# Fitting a helical minibinder to a bacterial SRPBCC protein

A leucine sits near the tip of the target's C-terminal tail, its greasy side chain flanked by a lysine and a proline. The target is a bacterial SRPBCC family protein, and the binder is a helical design of 79 residues. Every structure and outcome here comes from computer prediction, with no experimental check.

The target sequence: MSDDGQLGTDTVVRFERVLPGPIERVWAYLTTSAHLAGWLGEGTIEPRAGGAVDIGKGHIRGIVTQWKPPRLLAYTWNVFGPDDVESPFPESYVMIELKPHGDDVLLTLTHRPILAGFEGLTRTGWHTLLDMLGALLRGEEPEPRQVLMERNRLRYGVEKLPG

The starting binder: MKKYTLEEVKELLKEFRAVAKKMDEDDRDDFLFFFEGGLEILIRKIEKSGGSSSVLTEDEQKFLDFQKKFVKKRKKKQQ

The predicted pose of the binder on its target:
């Protein structure tokens, strides 16, 4: 078609949450396998740029792109179904930034690019996961993931087809 | 370019749900929500266009191809 550069736009999902501190504890919940299991899923994030990300037995695979404790974690995000050798989705990027917020911590999460039409599903997923993270940091038992997913699906207008 | 009919995508959703009911609960979580939701999104997109699957992009076609392969594999293993 054209040799010219093209303009494009990316859909971004962004969340902000105020979480109890200290900031190093929040960082540990974002990065340590024992804590990750309680909200994001079983898996590992190797603690360095270039480190491997594997969450949910290969469901999410990626590479750490930024590792700046306790303030900035970024990694690539590739979604795989069971038994996949290739992801059916384009690679995307997650960035999590932590800033002091009085005695608390402001967490900002962005995920981009989001495939057109999948915005509601993505918002539902991250809202659920961040609700679980918040509960854990407050010393509470999170509601079951399925209950949160159903409530947040309705919040974001994600309709299910009958049948 | 291969085009799915609306009926074919609806059948694929039905088959996906049948396969998903037989999966281990631990395997069902976020994967099923996103992949089932994706099929529902594409059905609504086709319906909104008056039933023409020509509105699906190449990436959306790839997603459907992936879903067909997934369902076929799981049906075999769940016998």
């Amino acid at each position: 078609m054209s040799d010219d550069g093209q303009l494009g736009t990316d859909t971004v999902v962004r969340f902000e949450r105020v979480l109890p501190g200290p900031i190093e504890r929040v960082w540990a919940y974002l990065t340590t396998s024992a804590h990750l299991a309680g909200w994001l899923g079983e898996g590992t994030i190797e603690p360095r740029a270039g480190g491997a990300v594997d969450i949910g037995k290969g469901h999410i695979r990626g590479i750490v792109t930024q590792w700046k404790p306790p303030r900035l974690l970024a990694y690539t995000w590739n979604v795989f179904g069971p038994d996949d050798v290739e992801s059916p989705f384009p690679e995307s990027y997650v960035m999590i930034e932590l800033k002091p917020h009085g005695d608390d911590v402001l967490l900002t999460l962005t995920h981009r690019p989001i495939l057109a039409g999948f915005e509601g599903l993505t918002r539902t997923g991250w809202h659920t996961l961040l609700d679980m993270l918040g509960a854990l940091l407050r010393g509470e038992e999170p509601e079951p993931r399925q209950v949160l997913m159903e409530r947040n699906r309705l919040r974001y207008g994600v309709e299910k087809l009958p049948g | 370019m291969k085009k799915y009919t609306l009926e074919e995508v609806k059948e694929l959703l039905k088959e996906f749900r049948a396969v998903a009911k037989k999966m281990d609960e631990d395997d069902r979580d976020d994967f099923l929500f996103f992949f089932e939701g994706g099929l529902e999104i594409l059905i609504r997109k086709i319906e909104k266009s008056g039933g023409s699957s020509s509105v699906l992009t190449e990436d959306e076609q790839k997603f459907l191809d992936f879903q067909k392969k997934f369902v076929k594999k799981r049906k075999k293993k769940q016998q």

That leucine is the target's Leu161. The binder's second helix touches it and also lies against the target's Phe89, Phe118 and Leu121, while the third helix meets nearby loops. Each candidate is made from the best design so far and compared with it.

## What does tyrosine do in place of Glu40?

The binder's Glu40 rests against the target's Lys160 and Leu161 and hydrogen-bonds to the Leu161 backbone. Tyrosine is expected to hurt. It touches Leu161 and bonds to the target's Glu159, but gives up the backbone bond, which probably helps hold the tail.

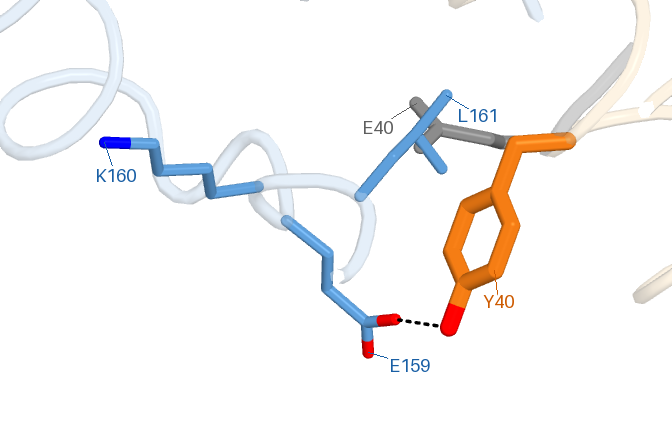
Tyrosine in place of Glu40 near Glu159, Lys160 and Leu161, with the old side chain gray, the new one orange and target residues blue. Throughout, dashed lines are the polar contacts of just the one model drawn; the text goes by what most predictions agree on, which may be fewer bonds.

## How does isoleucine fare in place of Arg44?

Further along the second helix, Arg44 bonds to the backbone of the target's Glu159 and leans on Leu161. The candidate comes out about level. Isoleucine lies against both residues, so nonpolar contact may make up for the missing hydrogen bond.

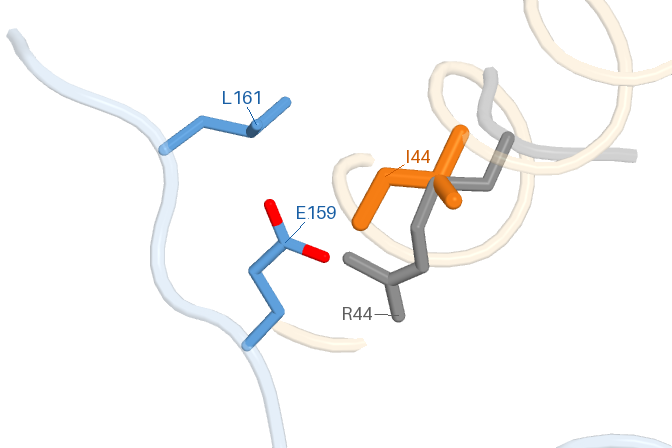
Isoleucine in place of Arg44, with the target's Glu159 and Leu161.

## What about leucine in place of Phe63?

In the binder's third helix, Phe63 meets the target's Phe89. Little changes in silico. Leucine touches the target's Pro88, Phe89 and Phe118, suggesting that a nonpolar side chain can serve here without a ring.

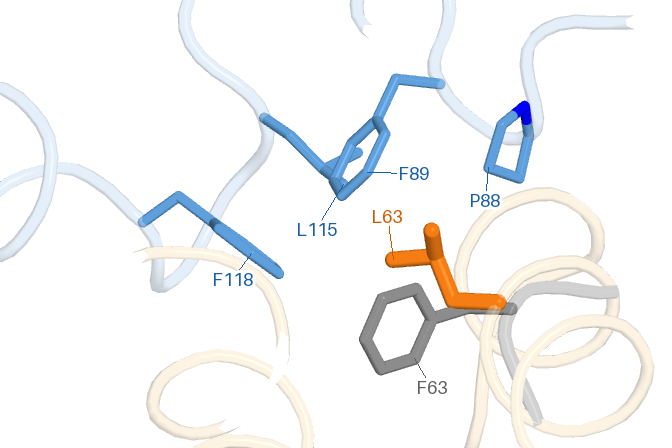
Leucine in place of Phe63, among the target's Pro88, Phe89, Leu115 and Phe118.

## What happens with tyrosine in place of Glu36?

The binder's Glu36 forms a salt bridge with the target's Lys160. This candidate underperforms by a wide margin in silico. Tyrosine trades the bridge for contact with Leu161, which the binder's Leu13 no longer reaches. Since the bridge also vanishes in the two preceding candidates without penalty, the ring's bulk is the likelier problem.

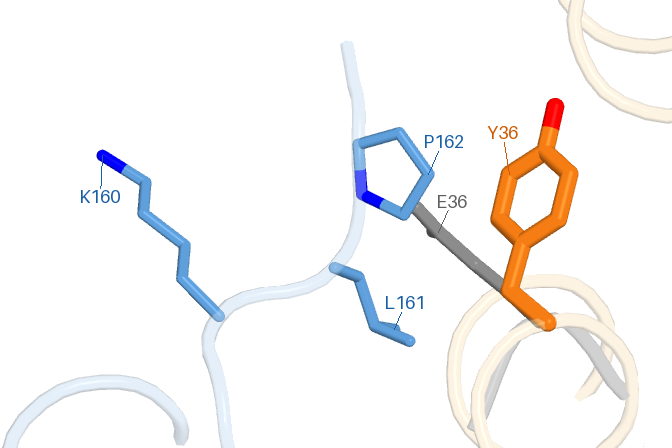
Tyrosine in place of Glu36, by the target's Lys160, Leu161 and Pro162.

## How does serine compare in place of Gly37?

Gly37 of the binder only grazes the target's Leu121. Serine is expected to make no real difference. It reaches Leu121, but the binder's Ile41 loses touch with that residue, so one contact may simply offset another.

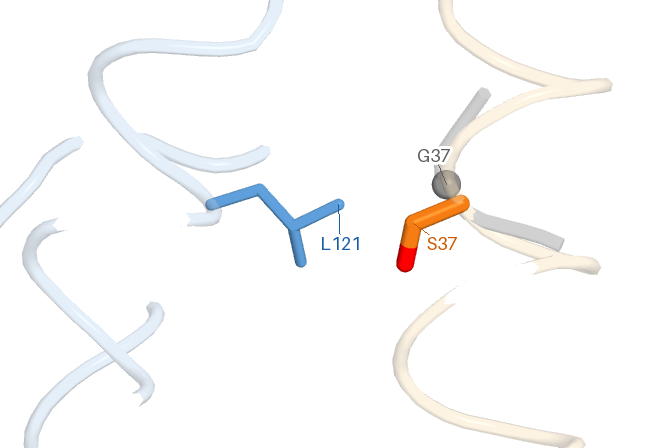
Serine in place of Gly37, next to the target's Leu121.

## And asparagine in place of Phe33?

The binder's Phe33 spreads across the target's Leu121, Thr124, Met149 and Arg153. The replacement leaves the prediction about where it was. Asparagine merely brushes Arg153, which now forms a salt bridge with the binder's Glu40. That may compensate, or the ring may matter less than its contacts suggest.

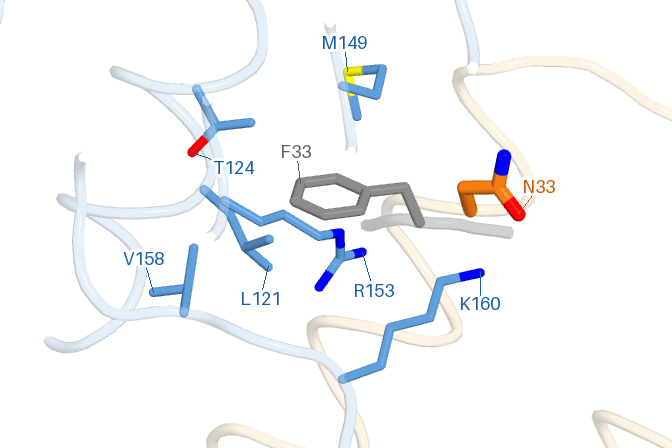
Asparagine in place of Phe33, with target residues including Leu121, Thr124, Met149 and Arg153.

## What comes of leucine in place of Phe34 and valine in place of Ile41?

Both binder residues touch the target's Phe118 and Leu121, with Phe34 also meeting Phe89 and Ile41 meeting Gly117. Together the replacements outperform in silico, and this becomes the best design so far.

Leu34 keeps the old partners and adds the target's Val79, while Val41 retains only Gly117. The binder's Phe63 now reaches Phe118. Smaller nonpolar side chains may let the helix settle more comfortably on this patch, though neither replacement can be credited alone.

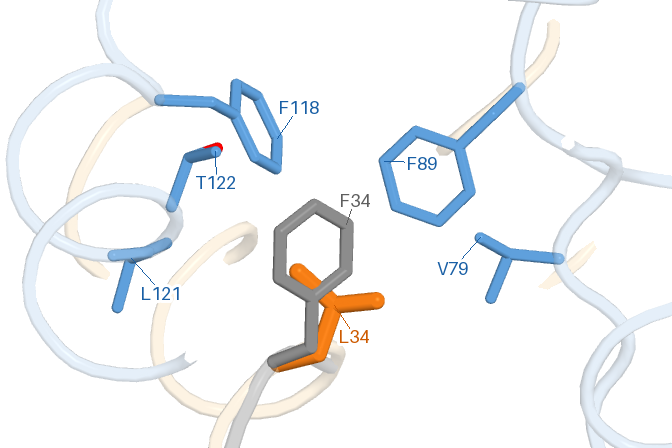
Leucine in place of Phe34, amid the target's Val79, Phe89, Phe118, Leu121 and Thr122.

## What does histidine do in place of Glu60?

Glu60, in the binder's third helix, hardly touches the target's Ala116. Histidine is expected to help, and it is carried forward. It settles against the target's Leu115 and Ala116 and hydrogen-bonds to the Ala116 backbone. A ring with polar nitrogens plausibly suits a loop that offers both nonpolar side chains and exposed backbone.

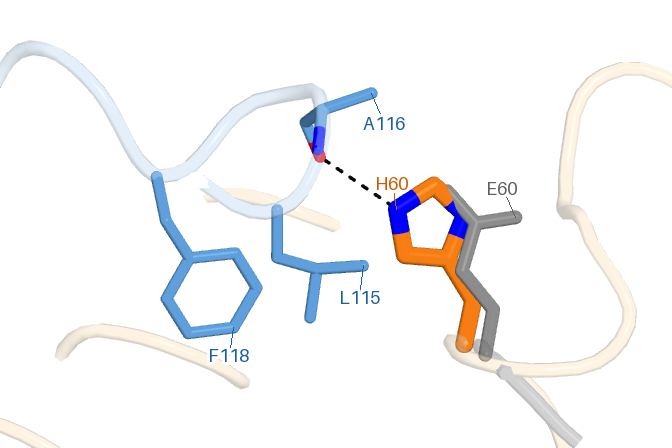
Histidine in place of Glu60, beside the target's Leu115, Ala116 and Phe118.

## How does tyrosine fare in place of Phe31?

The binder's Phe31 lies on the target's Gly81 and Pro82. The candidate roughly matches the best design so far. Tyrosine keeps the same partners, and its hydroxyl apparently adds little.

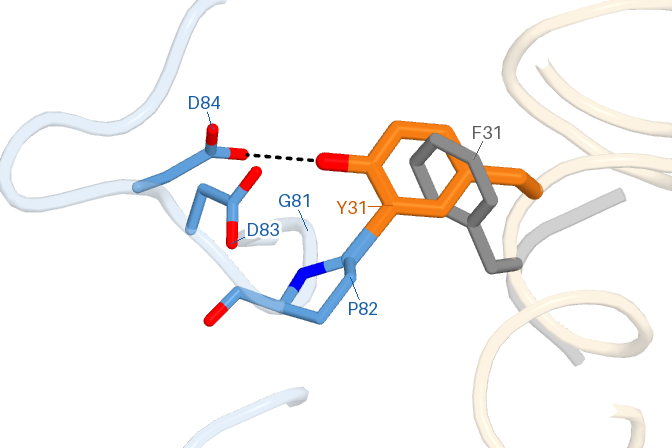
Tyrosine in place of Phe31, along the target's Gly81, Pro82, Asp83 and Asp84.

## What about tryptophan in place of Ile43?

Ile43 is another binder residue resting on the target's Leu161. No clear change is predicted. Tryptophan finds no additional partner and the binder's Arg44 loses its backbone bond, so the extra bulk seems to buy nothing.

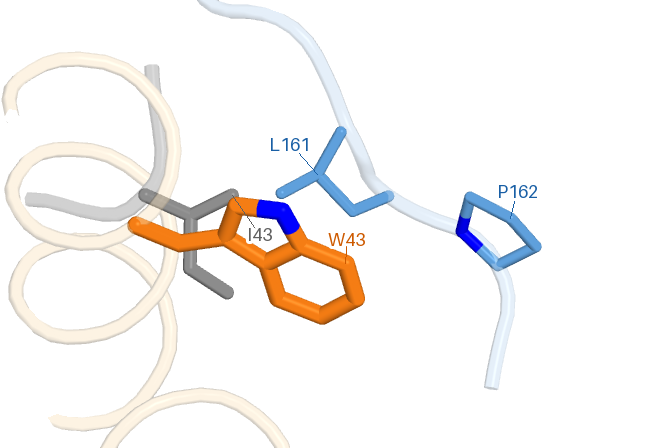
Tryptophan in place of Ile43, near the target's Leu161 and Pro162.

## What happens with histidine in place of Arg17?

From the binder's first helix, Arg17 hydrogen-bonds to the backbone of the target's Leu161. The two designs perform about equally in silico. The shorter histidine only skims the target's Gly163, so the bond looks dispensable, perhaps because the second helix still holds the tail.

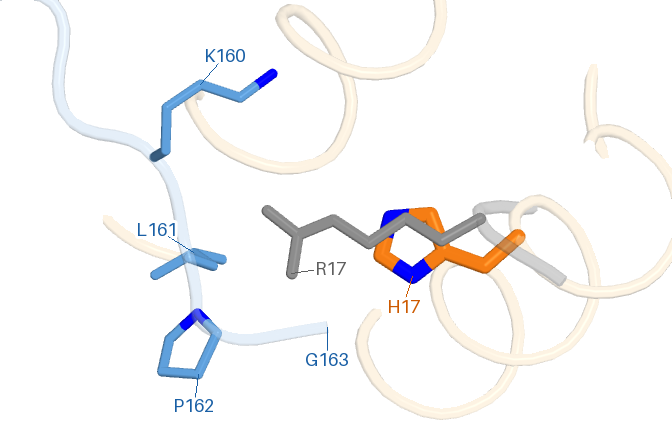
Histidine in place of Arg17, by the target's tail from Lys160 to Gly163.

## How does alanine compare in place of Phe70?

The binder's Phe70 leans on the target's Pro82. Alanine is expected neither to help nor to hurt. It has no lasting contact with the target, and the binder's Arg74 loses its salt bridge to Asp83. The binder's Met23 takes over at Pro82, which may cushion these losses.

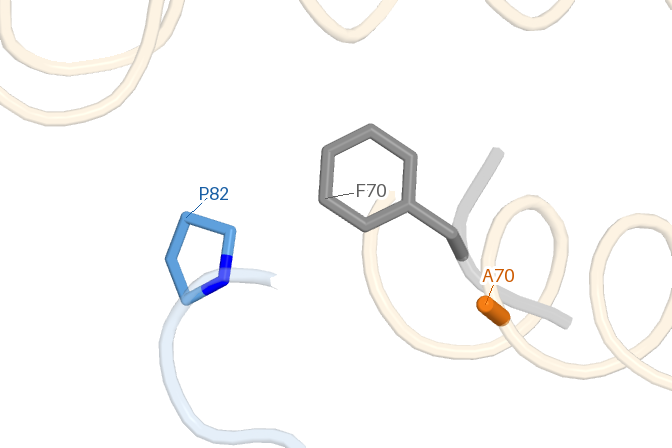
Alanine in place of Phe70, with the target's Pro82.

## What comes of asparagine in place of Arg44 and glycine in place of Phe63?

The binder's Arg44 holds the target's Glu159 backbone and Leu161, while Phe63 now touches the target's Phe89 and Phe118. The pair underperforms in silico. Asparagine bonds to Glu159 but leaves Leu161, and glycine scarcely reaches the target's Pro88. Isoleucine and leucine kept nonpolar contact at these positions, so losing it is a plausible cause, though the blame cannot be divided.

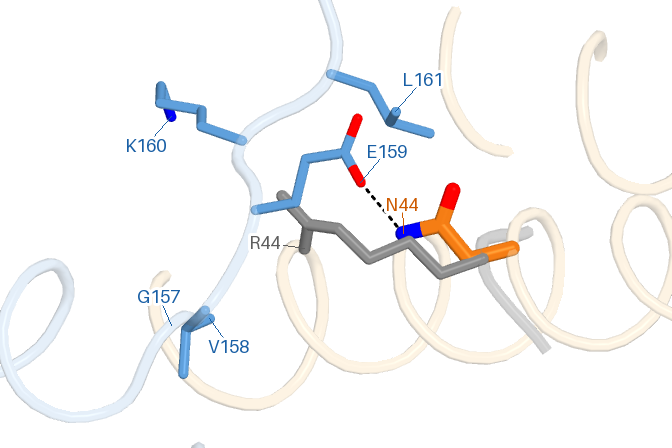
Asparagine in place of Arg44, along the target's Gly157 to Leu161.

## What does glutamine do in place of Asp30?

Asp30 of the binder forms a salt bridge with the target's Arg145. The outcome is essentially a tie. Uncharged glutamine rests on the target's His59 instead, suggesting that the bridge is replaceable.

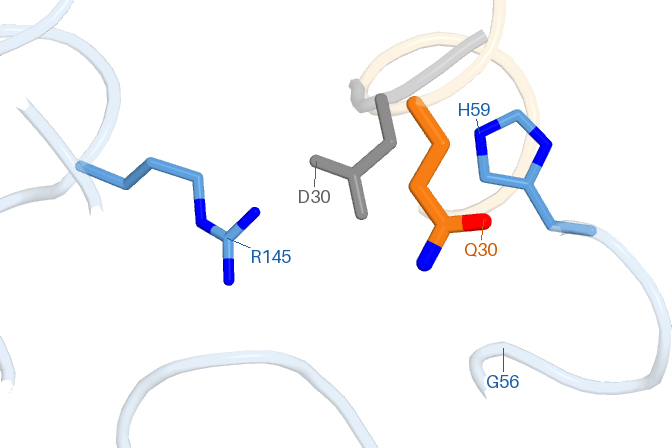
Glutamine in place of Asp30, with the target's Gly56, His59 and Arg145.

## What about alanine in place of Gly37 and methionine in place of Arg44?

The binder's Gly37 is just within reach of the target's Leu121, and Arg44 has its hold on Glu159 and Leu161. This combination is expected to hurt. Alanine meets Leu121, and methionine touches both tail residues without the backbone bond. Serine and isoleucine made similar contacts separately at no cost, in an earlier design, so the contacts do not explain the drop.

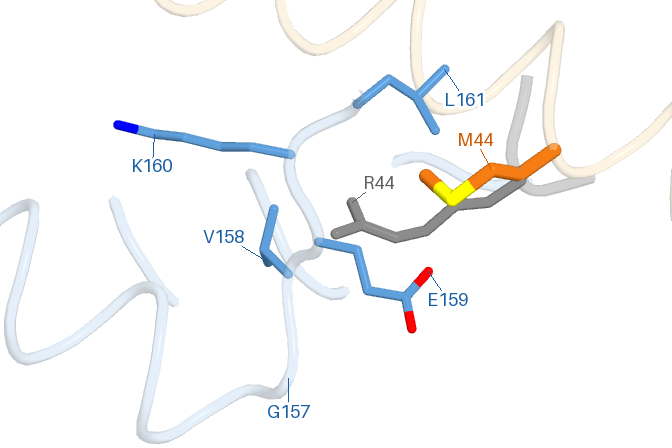
Methionine in place of Arg44, along the target's Gly157 to Leu161.

## How does glycine fare in place of Phe66?

In the binder's third helix, Phe66 presses against the target's Asp84 and Pro88. Glycine outperforms it in silico and joins the best design so far. The new residue has only faint contact with either partner, but the binder's Phe70 gains the target's Asp83, and Leu34 regains Leu121. Glycine usually destabilizes helices, so the benefit may come from removing a ring that crowded this acidic loop.

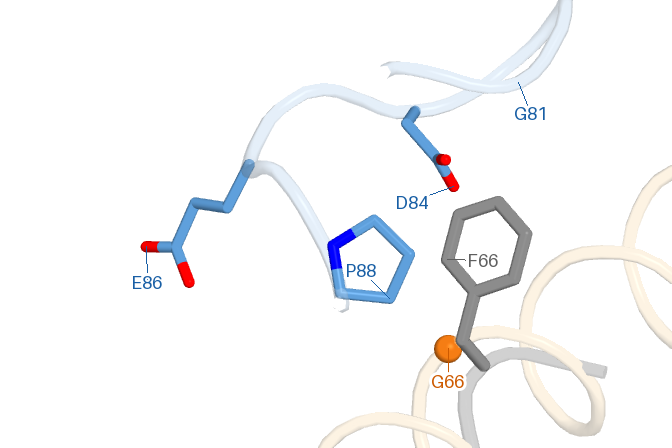
Glycine in place of Phe66, near the target's Gly81, Asp84, Glu86 and Pro88.

## With Gly66 present, what does glutamine do in place of Asp30?

The binder's Asp30 still pairs with the target's Arg145. Again, no meaningful shift is predicted. Glutamine moves to the target's His59 as before, supporting the idea that either contact will do.

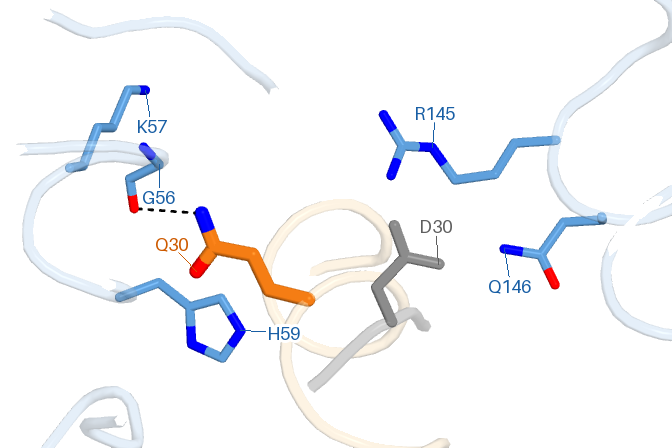
Glutamine in place of Asp30, near the target's Gly56, Lys57, His59, Arg145 and Gln146.

## What happens with phenylalanine in place of Lys62?

The binder's Lys62 lies at the fringe of the target's Pro88. The candidate holds roughly even in silico. Phenylalanine makes no firmer contact, probably because this position offers little to rest against.

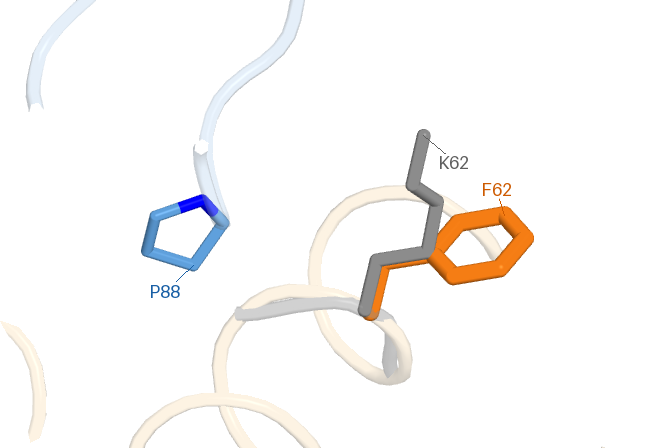
Phenylalanine in place of Lys62, with the target's Pro88.

## Putting the replacements together

The best design overall carries leucine in place of Phe34, valine in place of Ile41, histidine in place of Glu60 and glycine in place of Phe66. It far outperforms the starting binder in silico, and its interface is predicted with confidence.

Its sequence: MKKYTLEEVKELLKEFRAVAKKMDEDDRDDFLFLFEGGLEVLIRKIEKSGGSSSVLTEDHQKFLDGQKKFVKKRKKKQQ

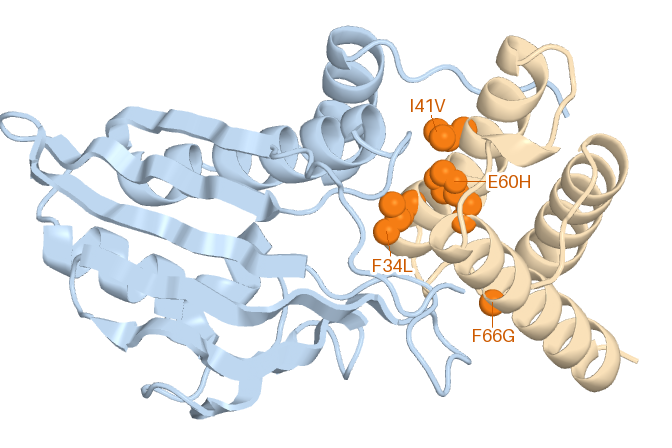
The whole complex, with the target pale blue, the binder pale orange and the side chains that differ from the start as orange spheres.

## What this target wants from a binder

The predictions favor nonpolar side chains over the target's Val79, Phe89, Phe118 and Leu121. The binder covers this patch with the modestly sized pair Leu34 and Val41, together with Phe35 and Phe63, where leucine also serves. Beside the patch, they favor a binder side chain that can both nestle against the target's Leu115 and Ala116 and bond to the backbone, as His60 does. Facing the target's Asp84 and Pro88, glycine is preferred to phenylalanine at binder position 66.

At the target's tail, the predictions favor keeping the binder's Glu40 with its bond to the Leu161 backbone. They argue against tyrosine there, and more strongly at binder position 36. Arg44 is the cautious choice: isoleucine matches it, but both paired replacements involving it are expected to hurt.

The binder's Arg17, Asp30, Phe33 and Phe70 each give up contacts at no clear predicted cost, and larger side chains at its positions 31, 43 and 62 bring no clear gain. Overall, the predictions favor a comfortable fit and well-placed backbone hydrogen bonds over added bulk.